# Editing a minibinder against the UPF0122 protein CA_C1753

The surface this binder covers is mostly helical, with exposed hydrophobic side chains bordered by charged ones. It belongs to the UPF0122 protein CA_C1753 from Clostridiaceae, and the binder is a 70-residue minibinder.

Target sequence: MEERIYLSMLLSTYGSLLTEKQVNVMRLYYDDDLSMPEIAELNNTTRQAIHDLIKRCHKMLLNYENKLKLVEKYKRNEDIKKDIKDKLYILKDKIQDKDNVQLIDEIEKDINSFSI

Starting binder: SRQMELFEAFLEDFIRNFQEARRRGEDTDAVVRAGLAELKRLIRENGIDPQLAGLFKFKFYLAVQRLRAQ

The binder's second helix faces the target's Met1, Ile5, Asp31 and Asp33. Its third helix lies across the target's N-terminal helix and the helical stretch from Val71 to Lys82. All structures and outcomes here are model predictions, untested by experiment. Every edit is in the binder, and each design is built on and compared with the baseline, meaning the best design so far.

Design 1. The edit p.Leu36Trp replaces a second-helix leucine that rests on the target's Ile5. Relative to the baseline, it is predicted to make a far better binder. Tryptophan keeps Ile5 and also reaches the target's Met1 and Ser8. Its broad ring probably buries more of this surface, outweighing a lost hydrogen bond from binder Lys40 to the backbone of target Tyr30. This becomes the baseline.

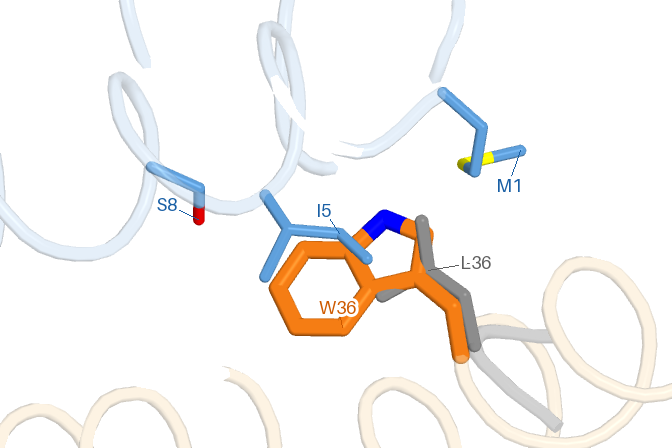
The edit p.Leu36Trp, with the old side chain in gray, the new one in orange, and target residues Met1, Ile5 and Ser8 in blue. Throughout, dashed lines are the polar contacts of just the one model drawn; the text goes by what most predictions agree on, which may be fewer bonds.

Design 2. In the third helix, p.Gly54Met adds a side chain where glycine only grazes the target's Ser12. Predicted binding strength seems level with the baseline. Methionine reaches the target's Ser12, Thr13, Tyr74 and Ile116, while binder Lys57 stops leaning on target Ser8. Gain and loss may cancel, and the edit is not kept.

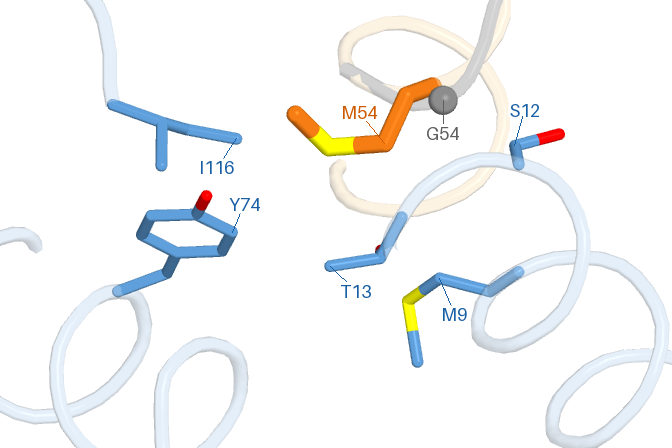
The edit p.Gly54Met with target Met9, Ser12, Thr13, Tyr74 and Ile116.

Design 3. The edit p.Phe58Leu removes a third-helix ring that sits among the target's Met9, Tyr74, Lys75 and Glu78. Judged against the baseline, it confers essentially no change in predicted binding. Leucine keeps these partners except Glu78, while binder Tyr61 loses target Met9 and binder Leu62 loses Glu78. An aromatic ring appears optional here, but the baseline keeps phenylalanine.

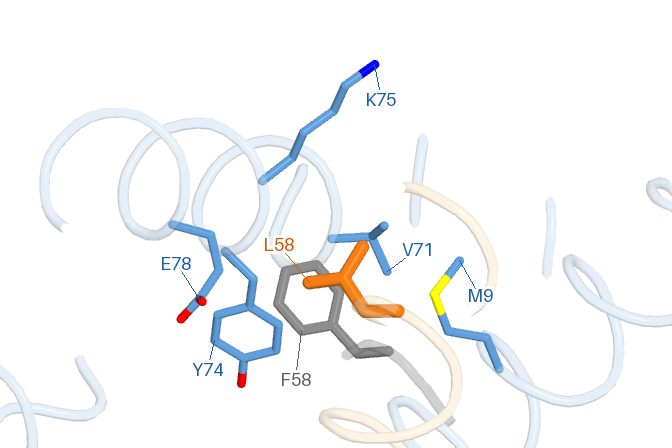
The edit p.Phe58Leu with target Met9, Val71, Tyr74, Lys75 and Glu78.

Design 4. With p.Phe58Pro, the same ring, nestled between the target's Met9 and its Tyr74 helix, gives way to proline. The modelled complex is likely looser than with the baseline. Proline touches only Met9 and Tyr74. It also lacks the backbone NH that a helix uses for hydrogen bonding, so it may both underfill the site and strain the helix. Phenylalanine stays.

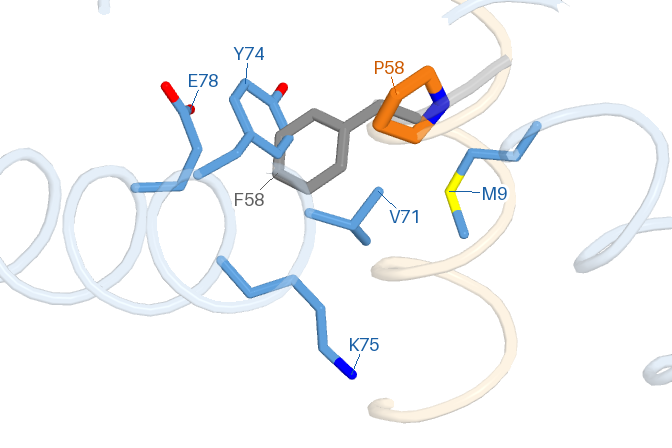
The edit p.Phe58Pro with target Met9, Val71, Tyr74, Lys75 and Glu78.

Design 5. This design combines p.Val32Ala, p.Leu62Pro and p.Arg66His. Second-helix Val32 brushes the target's Met1, Glu2 and Ile5. In the third helix, Leu62 lies against target Lys75 and Glu78, and Arg66 forms a salt bridge with target Asp79. Predicted binding suffers badly. Alanine only skims Met1, proline retains only Lys75, and histidine makes no lasting contact. Binder Trp36 also loses Met1, and binder Phe58 loses Lys75 and Glu78. A proline distorting the helix is a plausible cause, though it is not isolated. All are discarded.

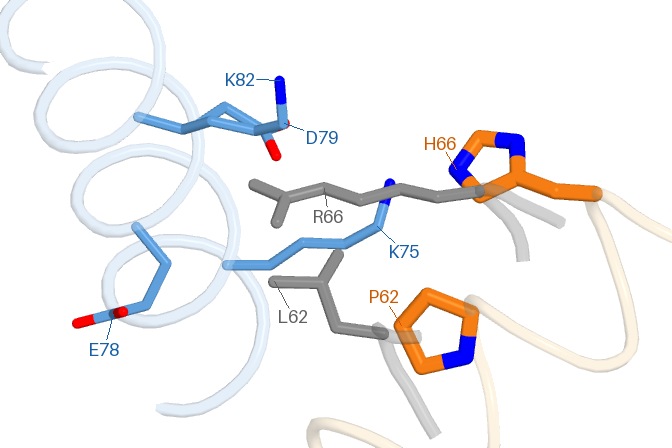
The edits p.Leu62Pro and p.Arg66His with target Lys75, Glu78, Asp79 and Lys82.

Design 6. The edit p.Lys57Asn changes a third-helix lysine that lies against the target's Ser8, hydrogen bonds to it, and forms a salt bridge with target Asp31. Relative to the baseline, it is expected to make a much poorer binder. Asparagine keeps only the hydrogen bond. Being short and neutral, it probably cannot replace a chain that runs past Ser8 to deliver a positive charge to Asp31. Lysine stays.

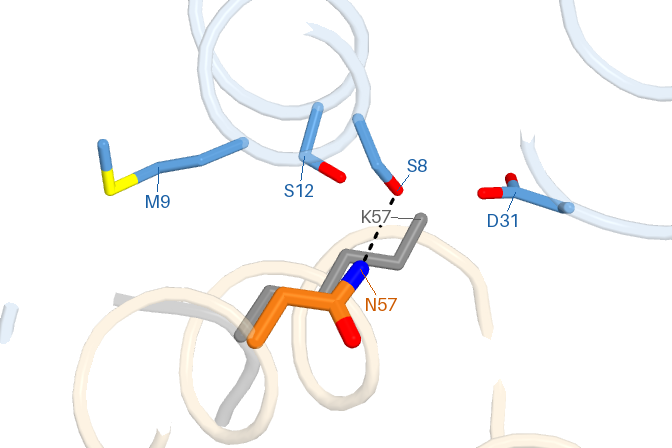
The edit p.Lys57Asn with target Ser8, Met9, Ser12 and Asp31.

Design 7. Here p.Arg44Leu and p.Phe60Ile accompany p.Phe58Leu. Second-helix Arg44 skirts the target's Asp31 and Asp32, third-helix Phe60 rests on target Ile5, and Phe58 occupies its site by target Met9 and Tyr74. Computed binding strength seems on a par with the baseline. Leu44 has no persistent target contact, Ile60 just brushes Ile5, and Leu58 brings the same losses as in design 3. The resemblance suggests that the added edits matter little. None is kept.

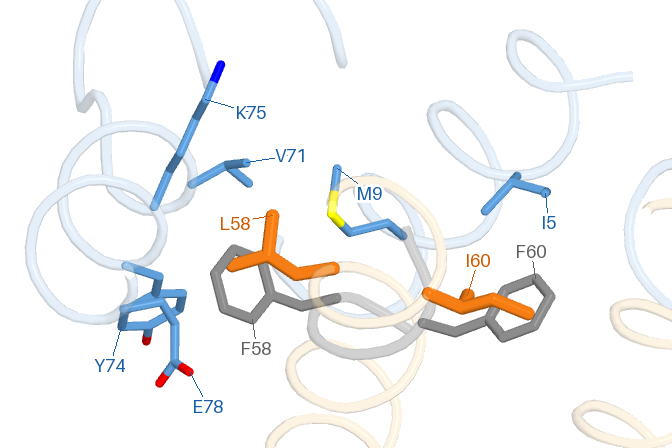
The edits p.Phe58Leu and p.Phe60Ile with target Ile5, Met9, Val71, Tyr74, Lys75 and Glu78.

Design 8. The edit p.Trp36Pro replaces the ring spanning the target's Met1, Ile5 and Ser8. Judged against the baseline, it confers greatly diminished predicted binding. The model cannot place this binder reliably, so there are no new contacts to describe. Removing a large anchor while putting proline into a helix is the likely explanation. Tryptophan stays.

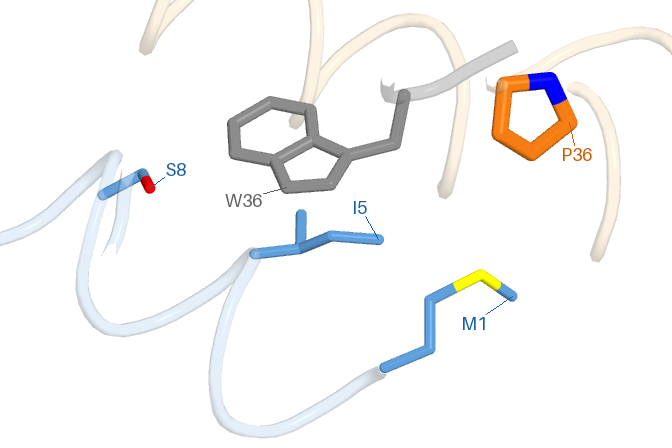
The edit p.Trp36Pro with target Met1, Ile5 and Ser8.

Design 9. This design carries p.Arg33Gln, p.Phe58His and p.Arg66Lys. Second-helix Arg33 lies against the target's Met1, Phe58 against its Met9, Tyr74, Lys75 and Glu78, and Arg66 pairs with its Asp79. The modelled complex is likely about as tight as the baseline's. Glutamine still touches Met1, histidine meets target Met9, Val71 and Tyr74, and lysine holds no regular partner. The Asp79 salt bridge thus looks dispensable, at least in this combination. The baseline stands.

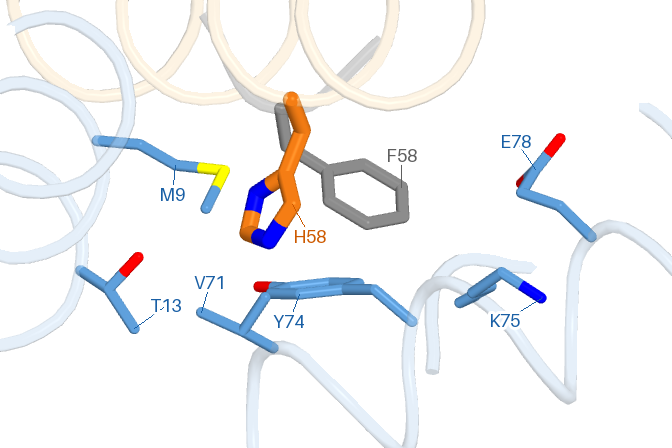
The edit p.Phe58His with target Met9, Thr13, Val71, Tyr74, Lys75 and Glu78.

Design 10. The edits are p.Val32Phe, p.Gly54Ala and p.Arg66Asn. Val32 lightly touches the target's Met1, Glu2 and Ile5, Gly54 grazes its Ser12, and Arg66 bridges to its Asp79. Predicted binding suffers. Phenylalanine and alanine press more fully against the existing partners, but the salt bridge goes and binder Tyr61 loses target Met9. Similar losses were tolerated in designs 3 and 9, so the contacts do not clearly explain the decline. The edits are dropped.

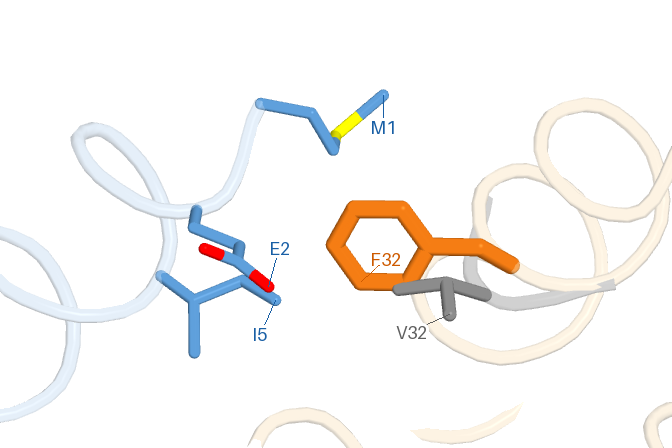
The edit p.Val32Phe with target Met1, Glu2 and Ile5.

Design 11. This design makes p.Phe58Met, p.Arg66Leu and p.Arg68Glu, all in the third helix. Phe58 sits by the target's Met9 and Tyr74, while Arg66 and Arg68 form salt bridges with its Asp79 and Glu2, respectively. Relative to the baseline, the edits are predicted to make a poorer binder. Methionine contacts target Met9, Val71 and Tyr74, and binder Leu55 and Lys59 also pick up Tyr74. However, Leu66 finds no partner and Glu68 puts a negative charge beside Glu2. That repulsion may contribute, though the edits cannot be separated. None carries forward.

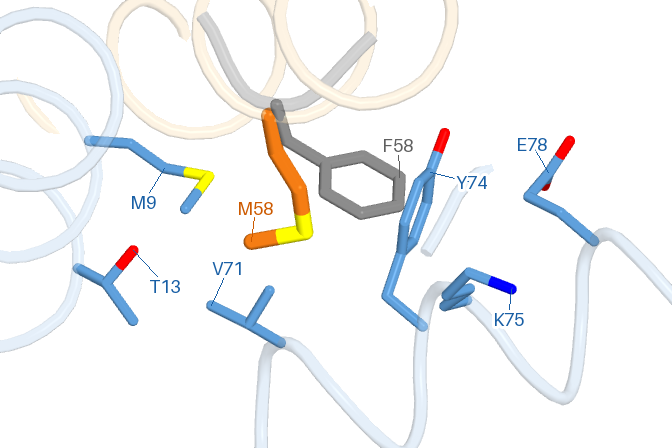
The edit p.Phe58Met with target Met9, Thr13, Val71, Tyr74, Lys75 and Glu78.

Design 12. Here p.Arg33Val, p.Lys57Arg and p.Phe58Tyr come together. Arg33 touches the target's Met1, Lys57 links its Ser8 and Asp31, and Phe58 lies among its Met9, Tyr74, Lys75 and Glu78. Predicted binding strength seems far lower than for the baseline. Valine keeps Met1. Arginine keeps lysine's contacts and adds a hydrogen bond to target Ser12, but approaches the target's positive Arg27. Tyrosine stays against Met9 and Tyr74 and hydrogen bonds to the backbone of Tyr74 and Lys75. Charge repulsion or an awkwardly buried hydroxyl could be responsible. The baseline is unchanged.

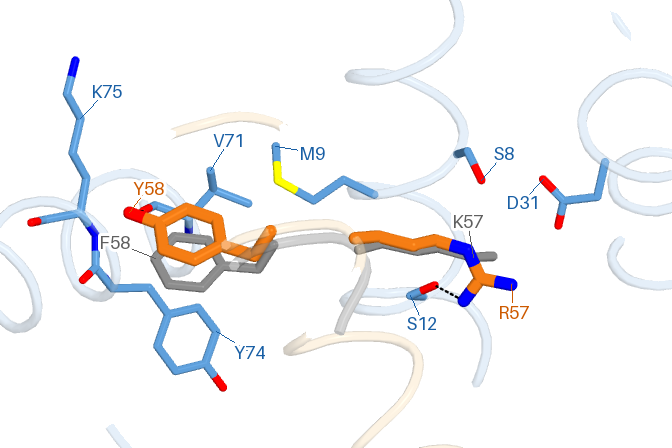
The edits p.Phe58Tyr and p.Lys57Arg with target Ser8, Met9, Ser12, Asp31, Val71, Tyr74 and Lys75.

Design 13. The edit p.Arg44Trp swaps an arginine at the fringe of the target's Asp31 and Asp32 for a large ring. Judged against the baseline, it confers no appreciable change in computed binding. Tryptophan never settles against the target, suggesting that this position offers little surface to bury. It is not kept.

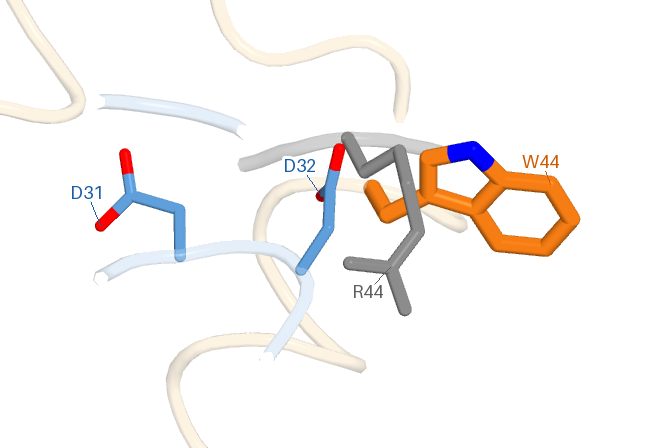
The edit p.Arg44Trp with target Asp31 and Asp32.

Design 14. With p.Arg44Met, that arginine, loosely near the same target aspartates, becomes a flexible neutral residue. The predicted complex is likely little different from the baseline's. Methionine also lacks a stable target contact. As with leucine and tryptophan, the lost charge seems too peripheral to matter. Arginine remains.

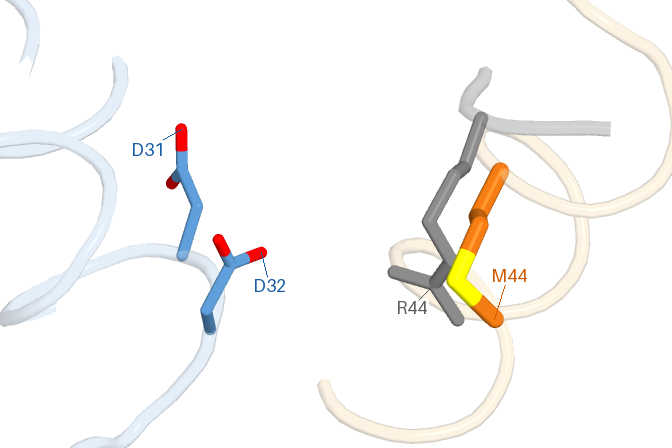
The edit p.Arg44Met with target Asp31 and Asp32.

Design 15. This design joins p.Arg33Ala, p.Ile48Val and p.Lys59Tyr. Arg33 rests on the target's Met1, Ile48 is in a loop without sustained target contact, and third-helix Lys59 forms a salt bridge with target Glu78. Predicted binding improves. Alanine still touches Met1 and valine remains off the interface, while tyrosine both lies against Glu78 and hydrogen bonds to it. Pairing surface burial with a polar bond may be the benefit, but no edit is isolated. All three enter the baseline.

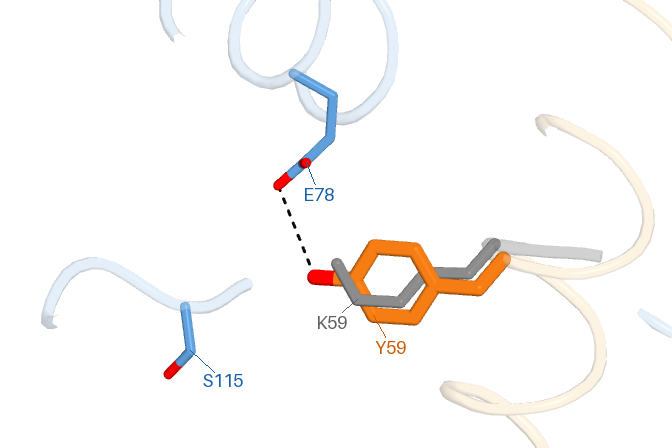
The edit p.Lys59Tyr with target Glu78 and Ser115.

Design 16. The edits p.Tyr59Glu, p.Phe60Ala and p.Arg68Thr alter residues that respectively engage the target's Glu78, cover its Ile5 and form a salt bridge with its Glu2. Relative to the baseline, they are expected to make a far poorer binder. Glutamate faces Glu78 with the same charge, and alanine and threonine lose hold of the target. Binder Leu55, Lys57 and Phe58 also shed packing, although binder Lys40 regains its hydrogen bond to target Tyr30. Repulsion and lost contact probably add up, and the edits are discarded.

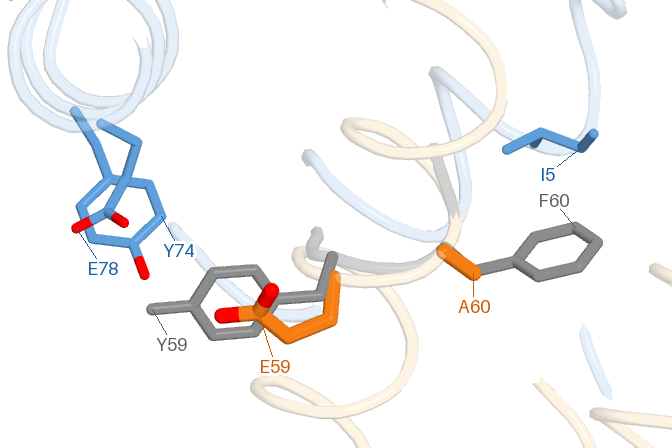
The edits p.Tyr59Glu and p.Phe60Ala with target Ile5, Tyr74 and Glu78.

Design 17. The edit p.Tyr61Trp changes a third-helix ring that lies on the target's Ile5, Tyr6 and Met9. Predicted binding strength seems higher than for the baseline. Tryptophan retains those partners and extends to target Val71 and Lys75. Spanning both target helices probably buries more nonpolar surface, enough to offset binder Asp29 now lying near the target's negative Glu2. The edit is kept.

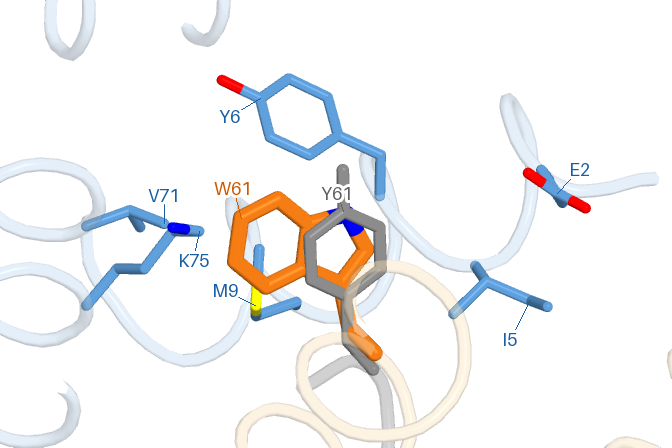
The edit p.Tyr61Trp with target Glu2, Ile5, Tyr6, Met9, Val71 and Lys75.

The best design overall is design 17, carrying p.Arg33Ala, p.Leu36Trp, p.Ile48Val, p.Lys59Tyr and p.Tyr61Trp. It is predicted to bind far better than the starting binder, with a confidently modelled interface.

Final binder: SRQMELFEAFLEDFIRNFQEARRRGEDTDAVVAAGWAELKRLIRENGVDPQLAGLFKFYFWLAVQRLRAQ

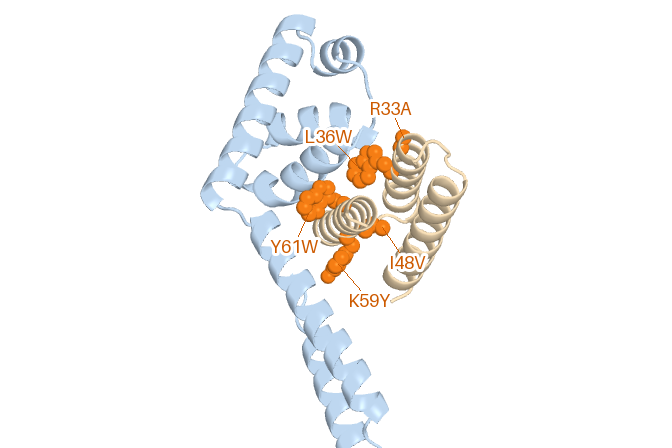
The whole final complex, with the target in pale blue, the binder in pale orange, and side chains that differ from the start as orange spheres.

For this target, the predictions favor large aromatic side chains around the N-terminal helix: tryptophan at binder position 36, over target Met1, Ile5 and Ser8, and tryptophan at 61, reaching from target Ile5, Tyr6 and Met9 to Val71 and Lys75. Binder position 58 suits phenylalanine or leucine against target Met9 and Tyr74. Position 57 favors lysine, with the length and charge to join target Ser8 and Asp31.

Evidence from combined edits is less certain, but supports tyrosine at binder position 59 beside target Glu78, leucine at 62 against target Lys75 and Glu78, and arginine at 68 opposite target Glu2. Binder positions 33 and 44 look permissive, and extra bulk at 54 brings no predicted gain. The models argue against proline in the contacting helices and against a short neutral residue at 57. More tentatively, they disfavor acidic residues at 59 and 68, where the target is already negative.